The target is a nucleotidyltransferase domain-containing protein from Candidatus Bathyarchaeota archaeon.

Target sequence: MIEDKLSDAISKLAGKVGLRVNSIVLFGSRGKAEELPWSDVDLLIISEGFSNMKRWDRVRLVLENWDYEKPVEPVCLAPNEVSETNPFIWEVCREGVAVMDDGTFNALRTKCLKYLDENGFQRIKYGYVKRR

Starting nanobody, numbered sequentially along the chain: QVQLQESGGGLVQAGGSLRLSCAASGTPIEYAVSGWYRQAPGKEREFVAAINIVGKTFYADSVKGRFTISRDNAKNTVYLQMNSLKPEDTAVYYCAVRDSYSVDRYRQAYWGQGTQVTVSS

Structure prediction before any mutation:
């Protein structure tokens, strides 16, 4: 369950970026204790509008429009840059809660979970292993 | 390959100041989150300070008002200015840098070797 203030901050961000947003997915910080333990808000943001932007410009756009008491750690991707075979995407698909979704994330999640199951990948503390 | 080299540690009297430097190569810190962590003997590593790509800074409560993180993008270097040092600040200080916009590097940080800071009474 997402706190009302956080949900409002995410909705506000989506309205300010000036791009059509396909999905915004809030996911956990599993494995982040070694890197940035203070960061509590991790977002996957999928937008067709990112296709023509350099990756750091996407992150800058989000950070400039983020208004919340905790920092955000955005991952900003175009739809064609997300793949069900990417281990980072596996984590988001397992743990993520879509705050906004035009169907893009739901379709990705379905493909991702199917891919993991059919290929025998199992989650371990610091990654995945293929069991058979 | 990313390499981080800390410097500026040493022995200082309580109430004194030190400035730590972390020179990075192999990645532009302008587009990364940079931070400082510390570890005292027998304790777990703890967060000290961080600076993100738009220049916003974050500090542990124990160092707020005394420590300042900054960066020089032209020198590809992150700094930690430590003022009003206390014996409790004695630790090995580690620089960390993370590219938070790349999917394949989202969960990976690069760490320096650490520099010792010792604050005597």
């Amino acid at each position: 369950m997402i706190e009302d203030k956080l949900s409002d901050a995410i909705s506000k961000l989506a309205g300010k970026v000036g791009l059509r947003v396909n999905s915004i997915v809030l996911f956990g910080s599993r494995g982040k204790a070694e890197e940035l333990p203070w960061s509590d808000v991790d977002l996957l943001i999928i937008s067709e509008g990112f296709s023509n932007m350099k990756r750091w410009d996407r992150v800058r756009l989000v950070l400039e429009n983020w208004d919340y008491e905790k920092p955000v750690e955005p991952v900003c991707l175009a739809p064609n840059e997300v793949s069900e075979t990417n281990p980072f995407i596996w984590e988001v698909c397992r743990e993520g809660v879509a705050v906004m979704d035009d169907g893009t994330f739901n379709a990705l999640r379905t493909k991702c979970l199917k891919y993991l199951d059919e290929n025998g990948f199992q989650r371990i503390k610091y990654g995945y292993v293929k069991r058979r | 390959q990313v390499q981080l080299q800390e410097s500026g540690g040493g022995l200082v009297q309580a109430g004194g100041s030190l400035r730590l430097s972390c020179a990075a190569s192999g990645t532009p810190i302008e587009y990364a989150v940079s931070g400082w962590y510390r570890q005292a003997p027998g304790k777990e590593r703890e967060f000290v300070a961080a600076i993100n790509i738009v220049g916003k800074t974050f500090y542990a409560d124990s160092v707020k008002g005394r420590f300042t993180i900054s960066r020089d993008n032209a020198k590809n270097t992150v700094y930690l200015q430590m003022n009003s040092l206390k014996p409790e600040d004695t630790a090995v200080y580690y620089c960390a840098v993370r590219d938070s916009y790349s999917v394949d590097r989202y969960r990976q940080a690069y760490w320096g070797q650490g520099t010792q800071v010792t604050v005597s009474s």

All structures and outcomes described here are computed predictions, and none has been measured experimentally.

## Variant 1: positions 98 and 106

Two CDR3 residues change, arginine 98 to glycine and tyrosine 106 to histidine. In the parent, initially the starting design, Arg98 lies against target Leu36 and forms a salt bridge with Glu73, while Tyr106 rests on target Phe88. Against the target, this form is predicted to perform worse than the parent. It cannot be placed reliably. Glycine gives up the charge pairing and may loosen the loop, but either substitution could be responsible.

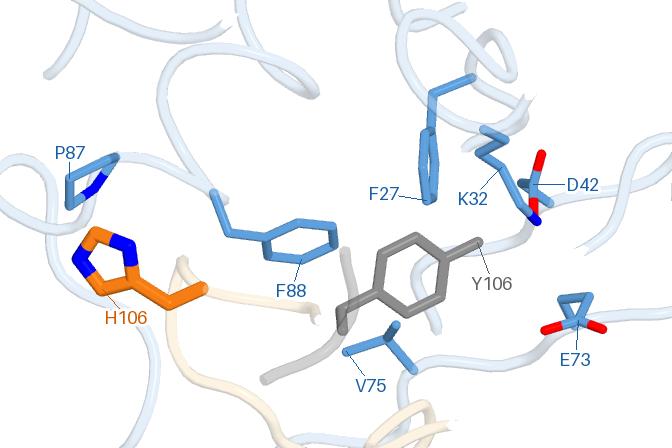
Tyrosine 106 to histidine, laid onto the parent's pose near target Phe88, with the old side chain gray, the new one orange and target residues blue. In every panel, a dashed line is a polar contact in that particular model; a bond that most other predictions lack is treated as absent in the text.

## Variant 2: positions 108 and 109

Also in CDR3, glutamine 108 to alanine is combined with alanine 109 to asparagine. Gln108 has no persistent target contact, and Ala109 only grazes target Glu35. Versus the parent, the variant is predicted to be the weaker binder. No dependable pose emerges, and the marginal original contacts do not explain why.

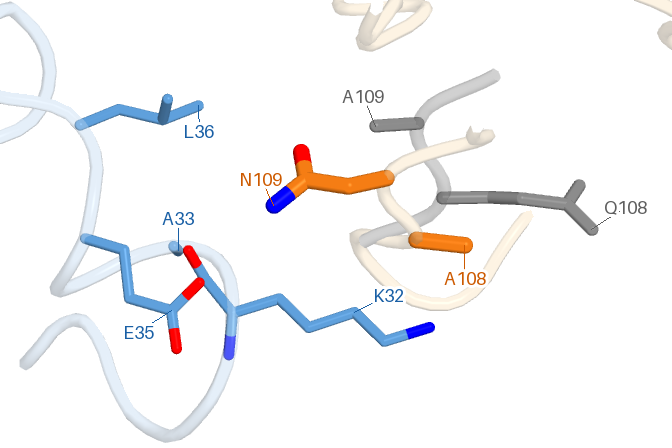
Glutamine 108 to alanine and alanine 109 to asparagine, with target Glu35 and Leu36.

## Variant 3: positions 98 and 106

Arginine 98 to glycine is now paired with tyrosine 106 to phenylalanine, replacing the residues that meet target Leu36, Glu73 and Phe88. With these substitutions, predicted affinity slips. The pose is again uncertain. Because phenylalanine preserves the tyrosine ring, suspicion falls on the glycine shared with variant 1, although it is never tested alone.

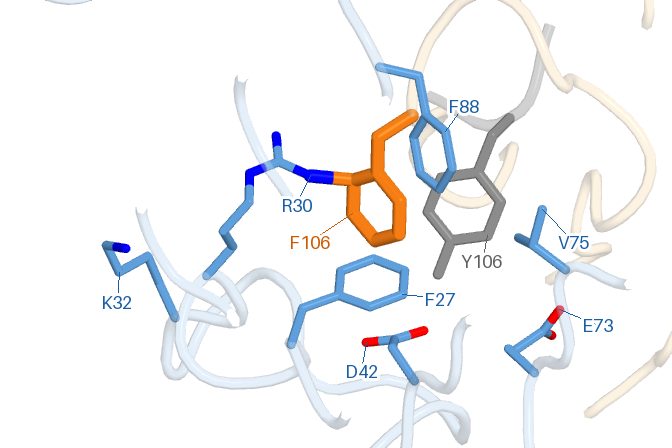
Tyrosine 106 to phenylalanine, with target Phe27, Val75 and Phe88.

## Variant 4: position 108

The sole substitution is glutamine 108 to histidine, at a residue with no lasting hold on the target. The variant is expected to bind worse than the parent. Its placement is unresolved. No lost contact accounts for this, so the glutamine may instead influence the shape of CDR3.

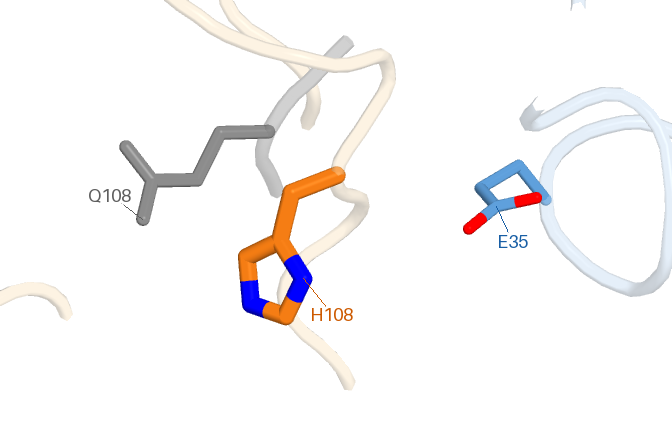
Glutamine 108 to histidine, with target Glu35.

## Variant 5: positions 58 and 100

Phenylalanine 58 to tyrosine in CDR2 accompanies serine 100 to tyrosine in CDR3. Phe58 sits against target Pro71, whereas Ser100 only brushes target Glu73 and Pro74. The binder bearing both tyrosines outperforms the parent in the prediction and becomes the new parent.

Tyr58 retains the proline contact. Tyr100 packs against the helical target residues Trp56 and Val59 and hydrogen bonds to Glu73. Elsewhere, binder Arg107 gains target Phe27, and binder Tyr101 leaves target Arg55. Tyrosine plausibly suits position 100 because its ring covers a nonpolar surface while its hydroxyl can reach a carboxylate, though the two substitutions are not separated.

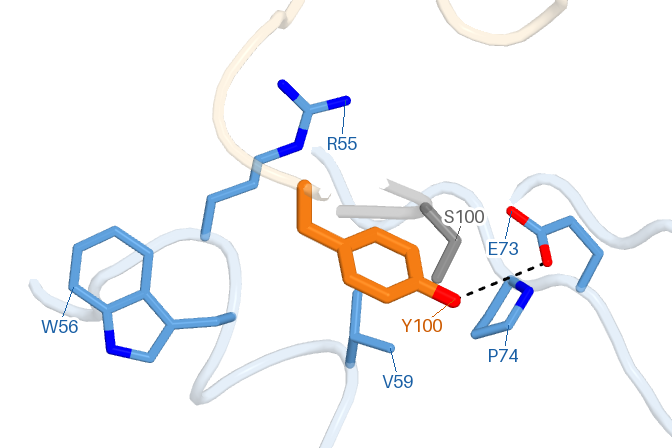
Serine 100 to tyrosine, with the old binder laid onto the new pose beside target Trp56, Val59 and Glu73.

## Variant 6: positions 100 and 103

This variant combines tyrosine 100 to leucine with valine 103 to aspartate. Tyr100 engages target Trp56, Val59 and Glu73, and Val103 now lies against target Arg55. The predicted effect is to reduce binding. Leu100 scarcely reaches Val59, and Asp103 scarcely reaches Arg55. Binder Arg107 gains contact with target Glu73, but framework Tyr37 loses target Trp38. Leucine, lacking both ring and hydroxyl, is a plausible cause.

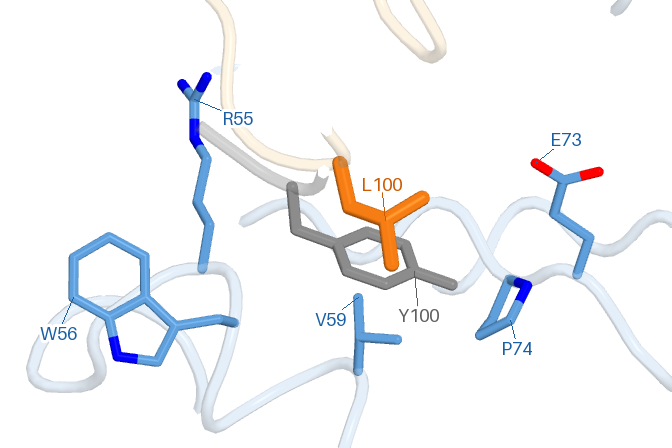
Tyrosine 100 to leucine, with target Trp56, Val59 and Glu73.

## Variant 7: position 102

Serine 102 to valine alters a CDR3 residue that lightly touches target Arg55. This form performs worse than the parent in the model. The binder shifts, leaving Val102 in glancing contact with target Leu77. Binder Arg107 gains a salt bridge to target Glu73, while binder Tyr106 loses target Val75. The cost may lie in how this loop rearranges, since neither residue at 102 makes much contact.

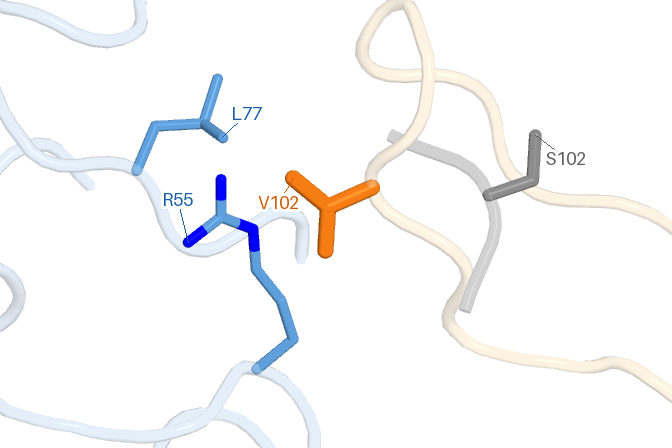
Serine 102 to valine, with target Arg55 and Leu77.

## Variant 8: position 31

In CDR1, tyrosine 31 to tryptophan enlarges a ring that rests on target Trp56. Versus the parent, the variant is predicted to be a far weaker binder. No credible pose is found. The bulkier indole may not fit against the target helix.

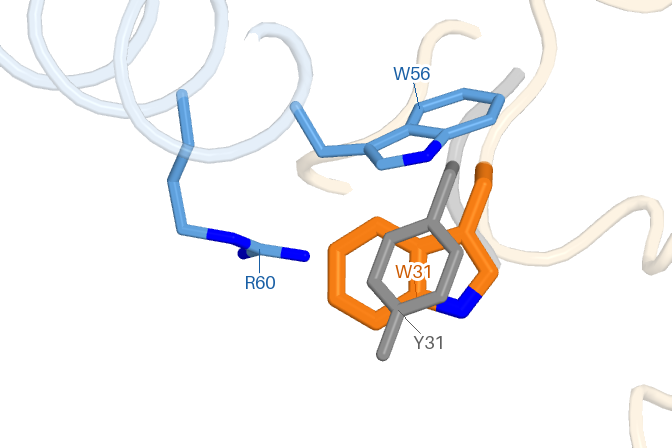
Tyrosine 31 to tryptophan, with target Trp56 and Arg60.

## Variant 9: positions 31 and 98

Tyrosine 31 to valine is made together with arginine 98 to lysine. Tyr31 contacts target Trp56, and Arg98 lies along target Leu36, Trp38 and Glu73, pairing with the glutamate's charge. Computed affinity falls. Val31 still meets Trp56 and Lys98 keeps the salt bridge, but the lysine misses Leu36 and Trp38, and binder Tyr100 loses its hydrogen bond to Glu73. Arginine's flat guanidinium group may supply packing that charge alone cannot, although the smaller residue at 31 could also contribute.

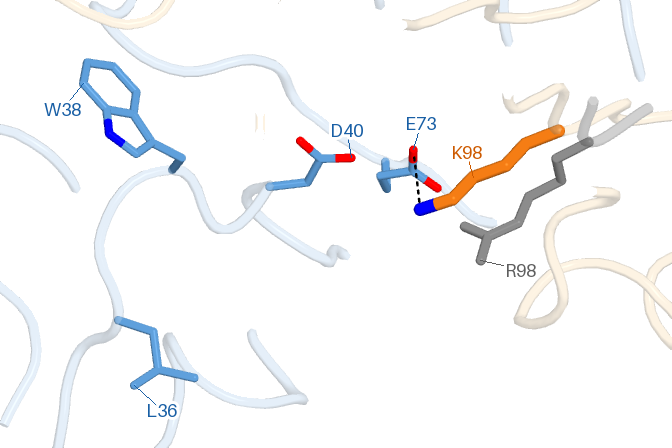
Arginine 98 to lysine, with target Leu36, Trp38 and Glu73.

## Variant 10: positions 100 and 101

Tyrosine 100 to leucine is joined by tyrosine 101 to arginine. Both tyrosines touch target Trp56, and Tyr100 also engages Val59 and Glu73. The variant is expected to bind less well than the parent. In a shifted pose, Arg101 keeps Trp56, but Leu100 retains only Val59. Binder Ile53 trades target Val59 for Trp56 and binder Tyr58 gains target Lys70, while binder Tyr106 and Arg107 lose target Val75 and Phe27, respectively. As in variant 6, losing the ring and hydroxyl at 100 may be the cost.

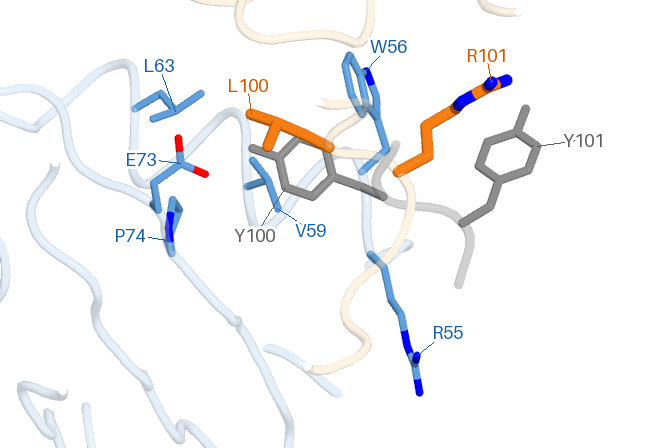
Tyrosine 100 to leucine and tyrosine 101 to arginine, with target Trp56, Val59 and Glu73.

## Variant 11: positions 100 and 109

Here the substitutions are tyrosine 100 to alanine and alanine 109 to proline. Tyr100 spans target Trp56, Val59 and Glu73, while Ala109 skims target Leu36. This binder underperforms the parent in the prediction. The pose moves, and Pro109 settles against Leu36, but Ala100 hardly reaches Val59. Binder Arg107 loses both target Phe27 and a salt bridge to Asp42. Alanine is probably too short to do the tyrosine's work, though the proline may also distort the loop.

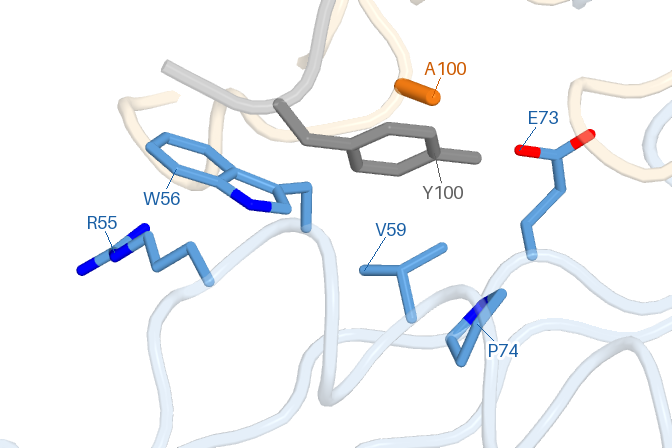
Tyrosine 100 to alanine, with target Trp56, Val59 and Glu73.

## Variant 12: position 101

Tyrosine 101 to arginine is now made alone, at a residue lying on target Trp56. Its predicted effect is to improve binding, and the variant becomes the parent. Arg101 keeps the tryptophan contact as the pose shifts, and binder Ile53 loses target Val59. A cation against an indole ring is often favorable, which may explain the gain. The result also points to Leu100 as the liability in variant 10.

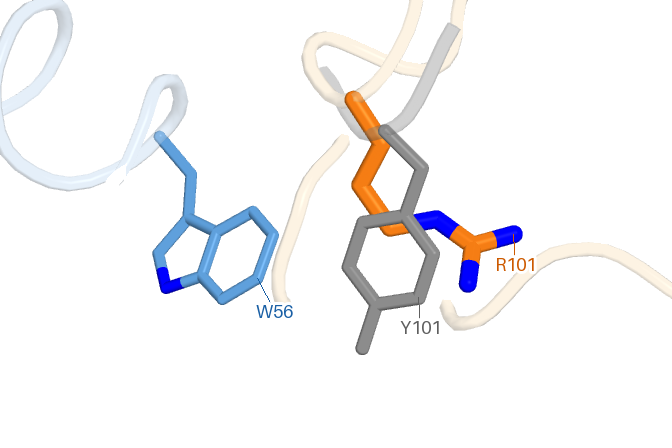
Tyrosine 101 to arginine, with target Trp56.

## Variant 13: positions 52 and 108

Asparagine 52 to threonine in CDR2 is combined with glutamine 108 to proline. Asn52 lies against target Leu63, and Gln108 has no regular partner on the target. This form is predicted to perform far worse than the parent. Neither new residue holds a contact, and the binder moves. Its Tyr100 gains target Pro74 and a hydrogen bond to the Val72 backbone, while its Ala50 loses target Trp38. Branched threonine may fit poorly, or proline may constrain CDR3.

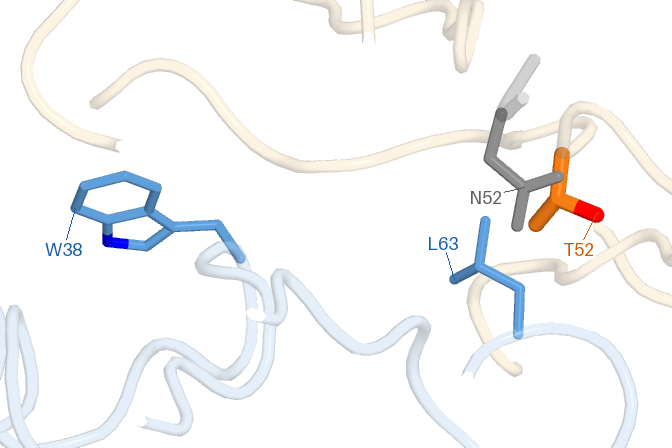
Asparagine 52 to threonine, with target Trp38 and Leu63.

## Variant 14: positions 97 and 98

At the base of CDR3, valine 97 to tryptophan accompanies arginine 98 to tryptophan. Val97 makes no consistent target contact, whereas Arg98 touches target Leu36 and pairs with Glu73. The variant is modelled as a much weaker binder than the parent. It has no reliable pose. Adjacent indoles may crowd the loop, and the positive charge is also gone.

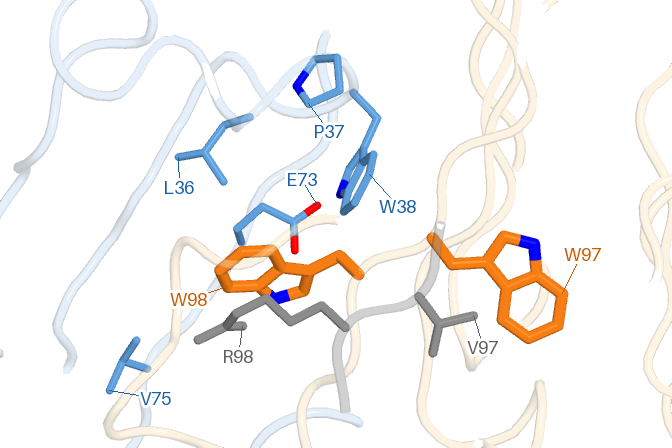
Valine 97 to tryptophan and arginine 98 to tryptophan, with target Leu36, Trp38 and Glu73.

## Variant 15: positions 102 and 103

Serine 102 to valine and valine 103 to aspartate are now made together. In this parent, Ser102 has no stable target contact, and Val103 only grazes target Arg55 and Leu77. Predicted affinity climbs, and this variant becomes the parent. Neither new side chain engages the target steadily, but binder Asp104 gains target Val75. Each substitution appeared earlier in a less favorable variant, so the benefit may reflect a loop shape that depends on their pairing or on Arg101.

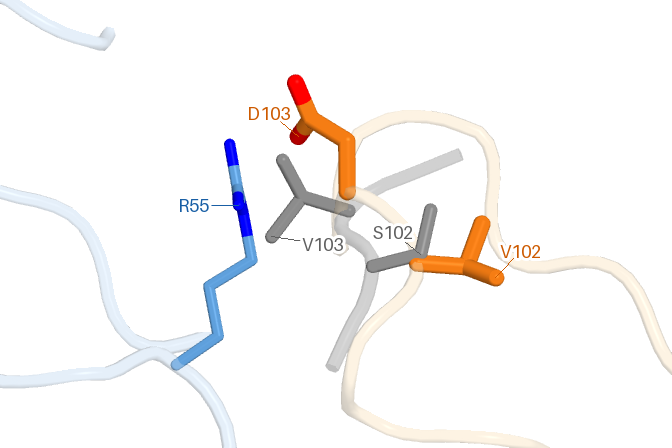
Serine 102 to valine and valine 103 to aspartate, with the old binder laid onto the new pose near target Arg55.

## Variant 16: position 104

Aspartate 104 to threonine replaces the CDR3 residue resting on target Val75. The variant is expected to bind about as well as the parent, which is retained. Thr104 touches Val75 only lightly. Binder Arg105 gains target Phe88 and binder Arg107 loses target Phe27, changes that may offset each other.

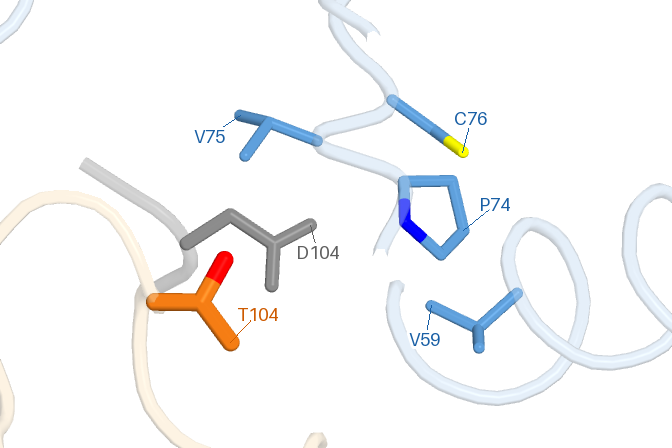
Aspartate 104 to threonine, with target Pro74 and Val75.

## Variant 17: positions 52 and 108

Asparagine 52 to threonine and glutamine 108 to proline are repeated on the current parent, where Asn52 still meets target Leu63 and Gln108 still lacks a steady contact. This binder underperforms the parent in the prediction, though less severely than in variant 13. Thr52 only brushes target Trp38 and Leu63, and Pro108 finds no lasting partner. Poorer packing at 52 and a constrained CDR3 both remain possible causes.

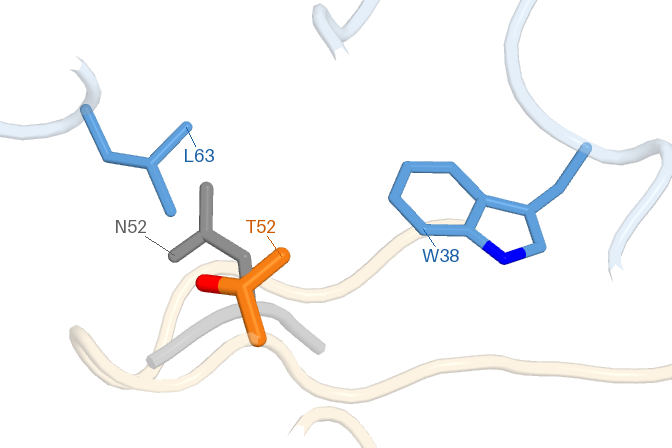
Asparagine 52 to threonine in the later parent, with target Trp38 and Leu63.

## The resulting design and the target's preferences

The best design is variant 15, carrying Tyr58, Tyr100, Arg101, Val102 and Asp103. It is predicted to bind far better than the starting nanobody, with moderate confidence in its interface.

Final sequence: QVQLQESGGGLVQAGGSLRLSCAASGTPIEYAVSGWYRQAPGKEREFVAAINIVGKTYYADSVKGRFTISRDNAKNTVYLQMNSLKPEDTAVYYCAVRDYRVDDRYRQAYWGQGTQVTVSS

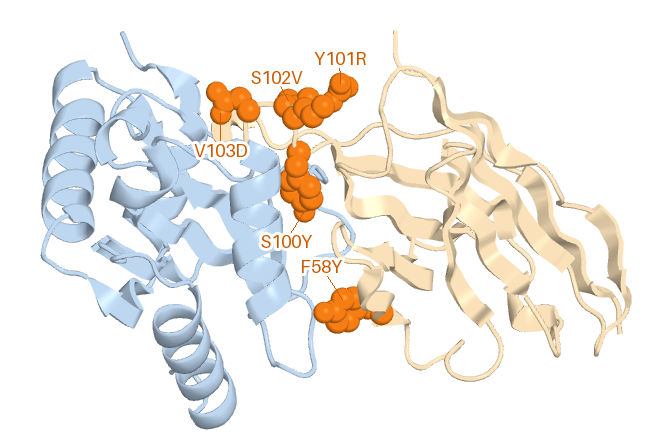
The final complex, with the target pale blue, the binder pale orange and side chains that differ from the start as orange spheres.

The predictions favor a binder that covers two exposed target tryptophans. Target Trp56 is met by binder Tyr31, Ile53, Tyr100 and Arg101. Tyrosine is preferred at 31 and at 100, where it also reaches target Val59 and Glu73, while arginine improves on tyrosine at 101. Target Trp38 is met by binder Val33, Tyr37, Phe47, Ala50 and Arg98. Every variant replacing Arg98 fares worse, although always alongside another substitution, and its final contacts are packing ones, without the earlier salt bridge.

Around these sites, binder Asn52 and Val54 rest on target Leu63, and binder Tyr58 on target Lys70 and Pro71. Binder Arg107 combines packing against target Phe27, Val75 and Phe88 with a salt bridge to Asp42. Position 104 accepts aspartate or threonine, and Val102 with Asp103 is favored as a pair in the presence of Arg101. The predictions argue against tryptophan at 31, aliphatic residues at 100, threonine 52 combined with proline 108, and replacing Gln108 merely because it makes no steady contact.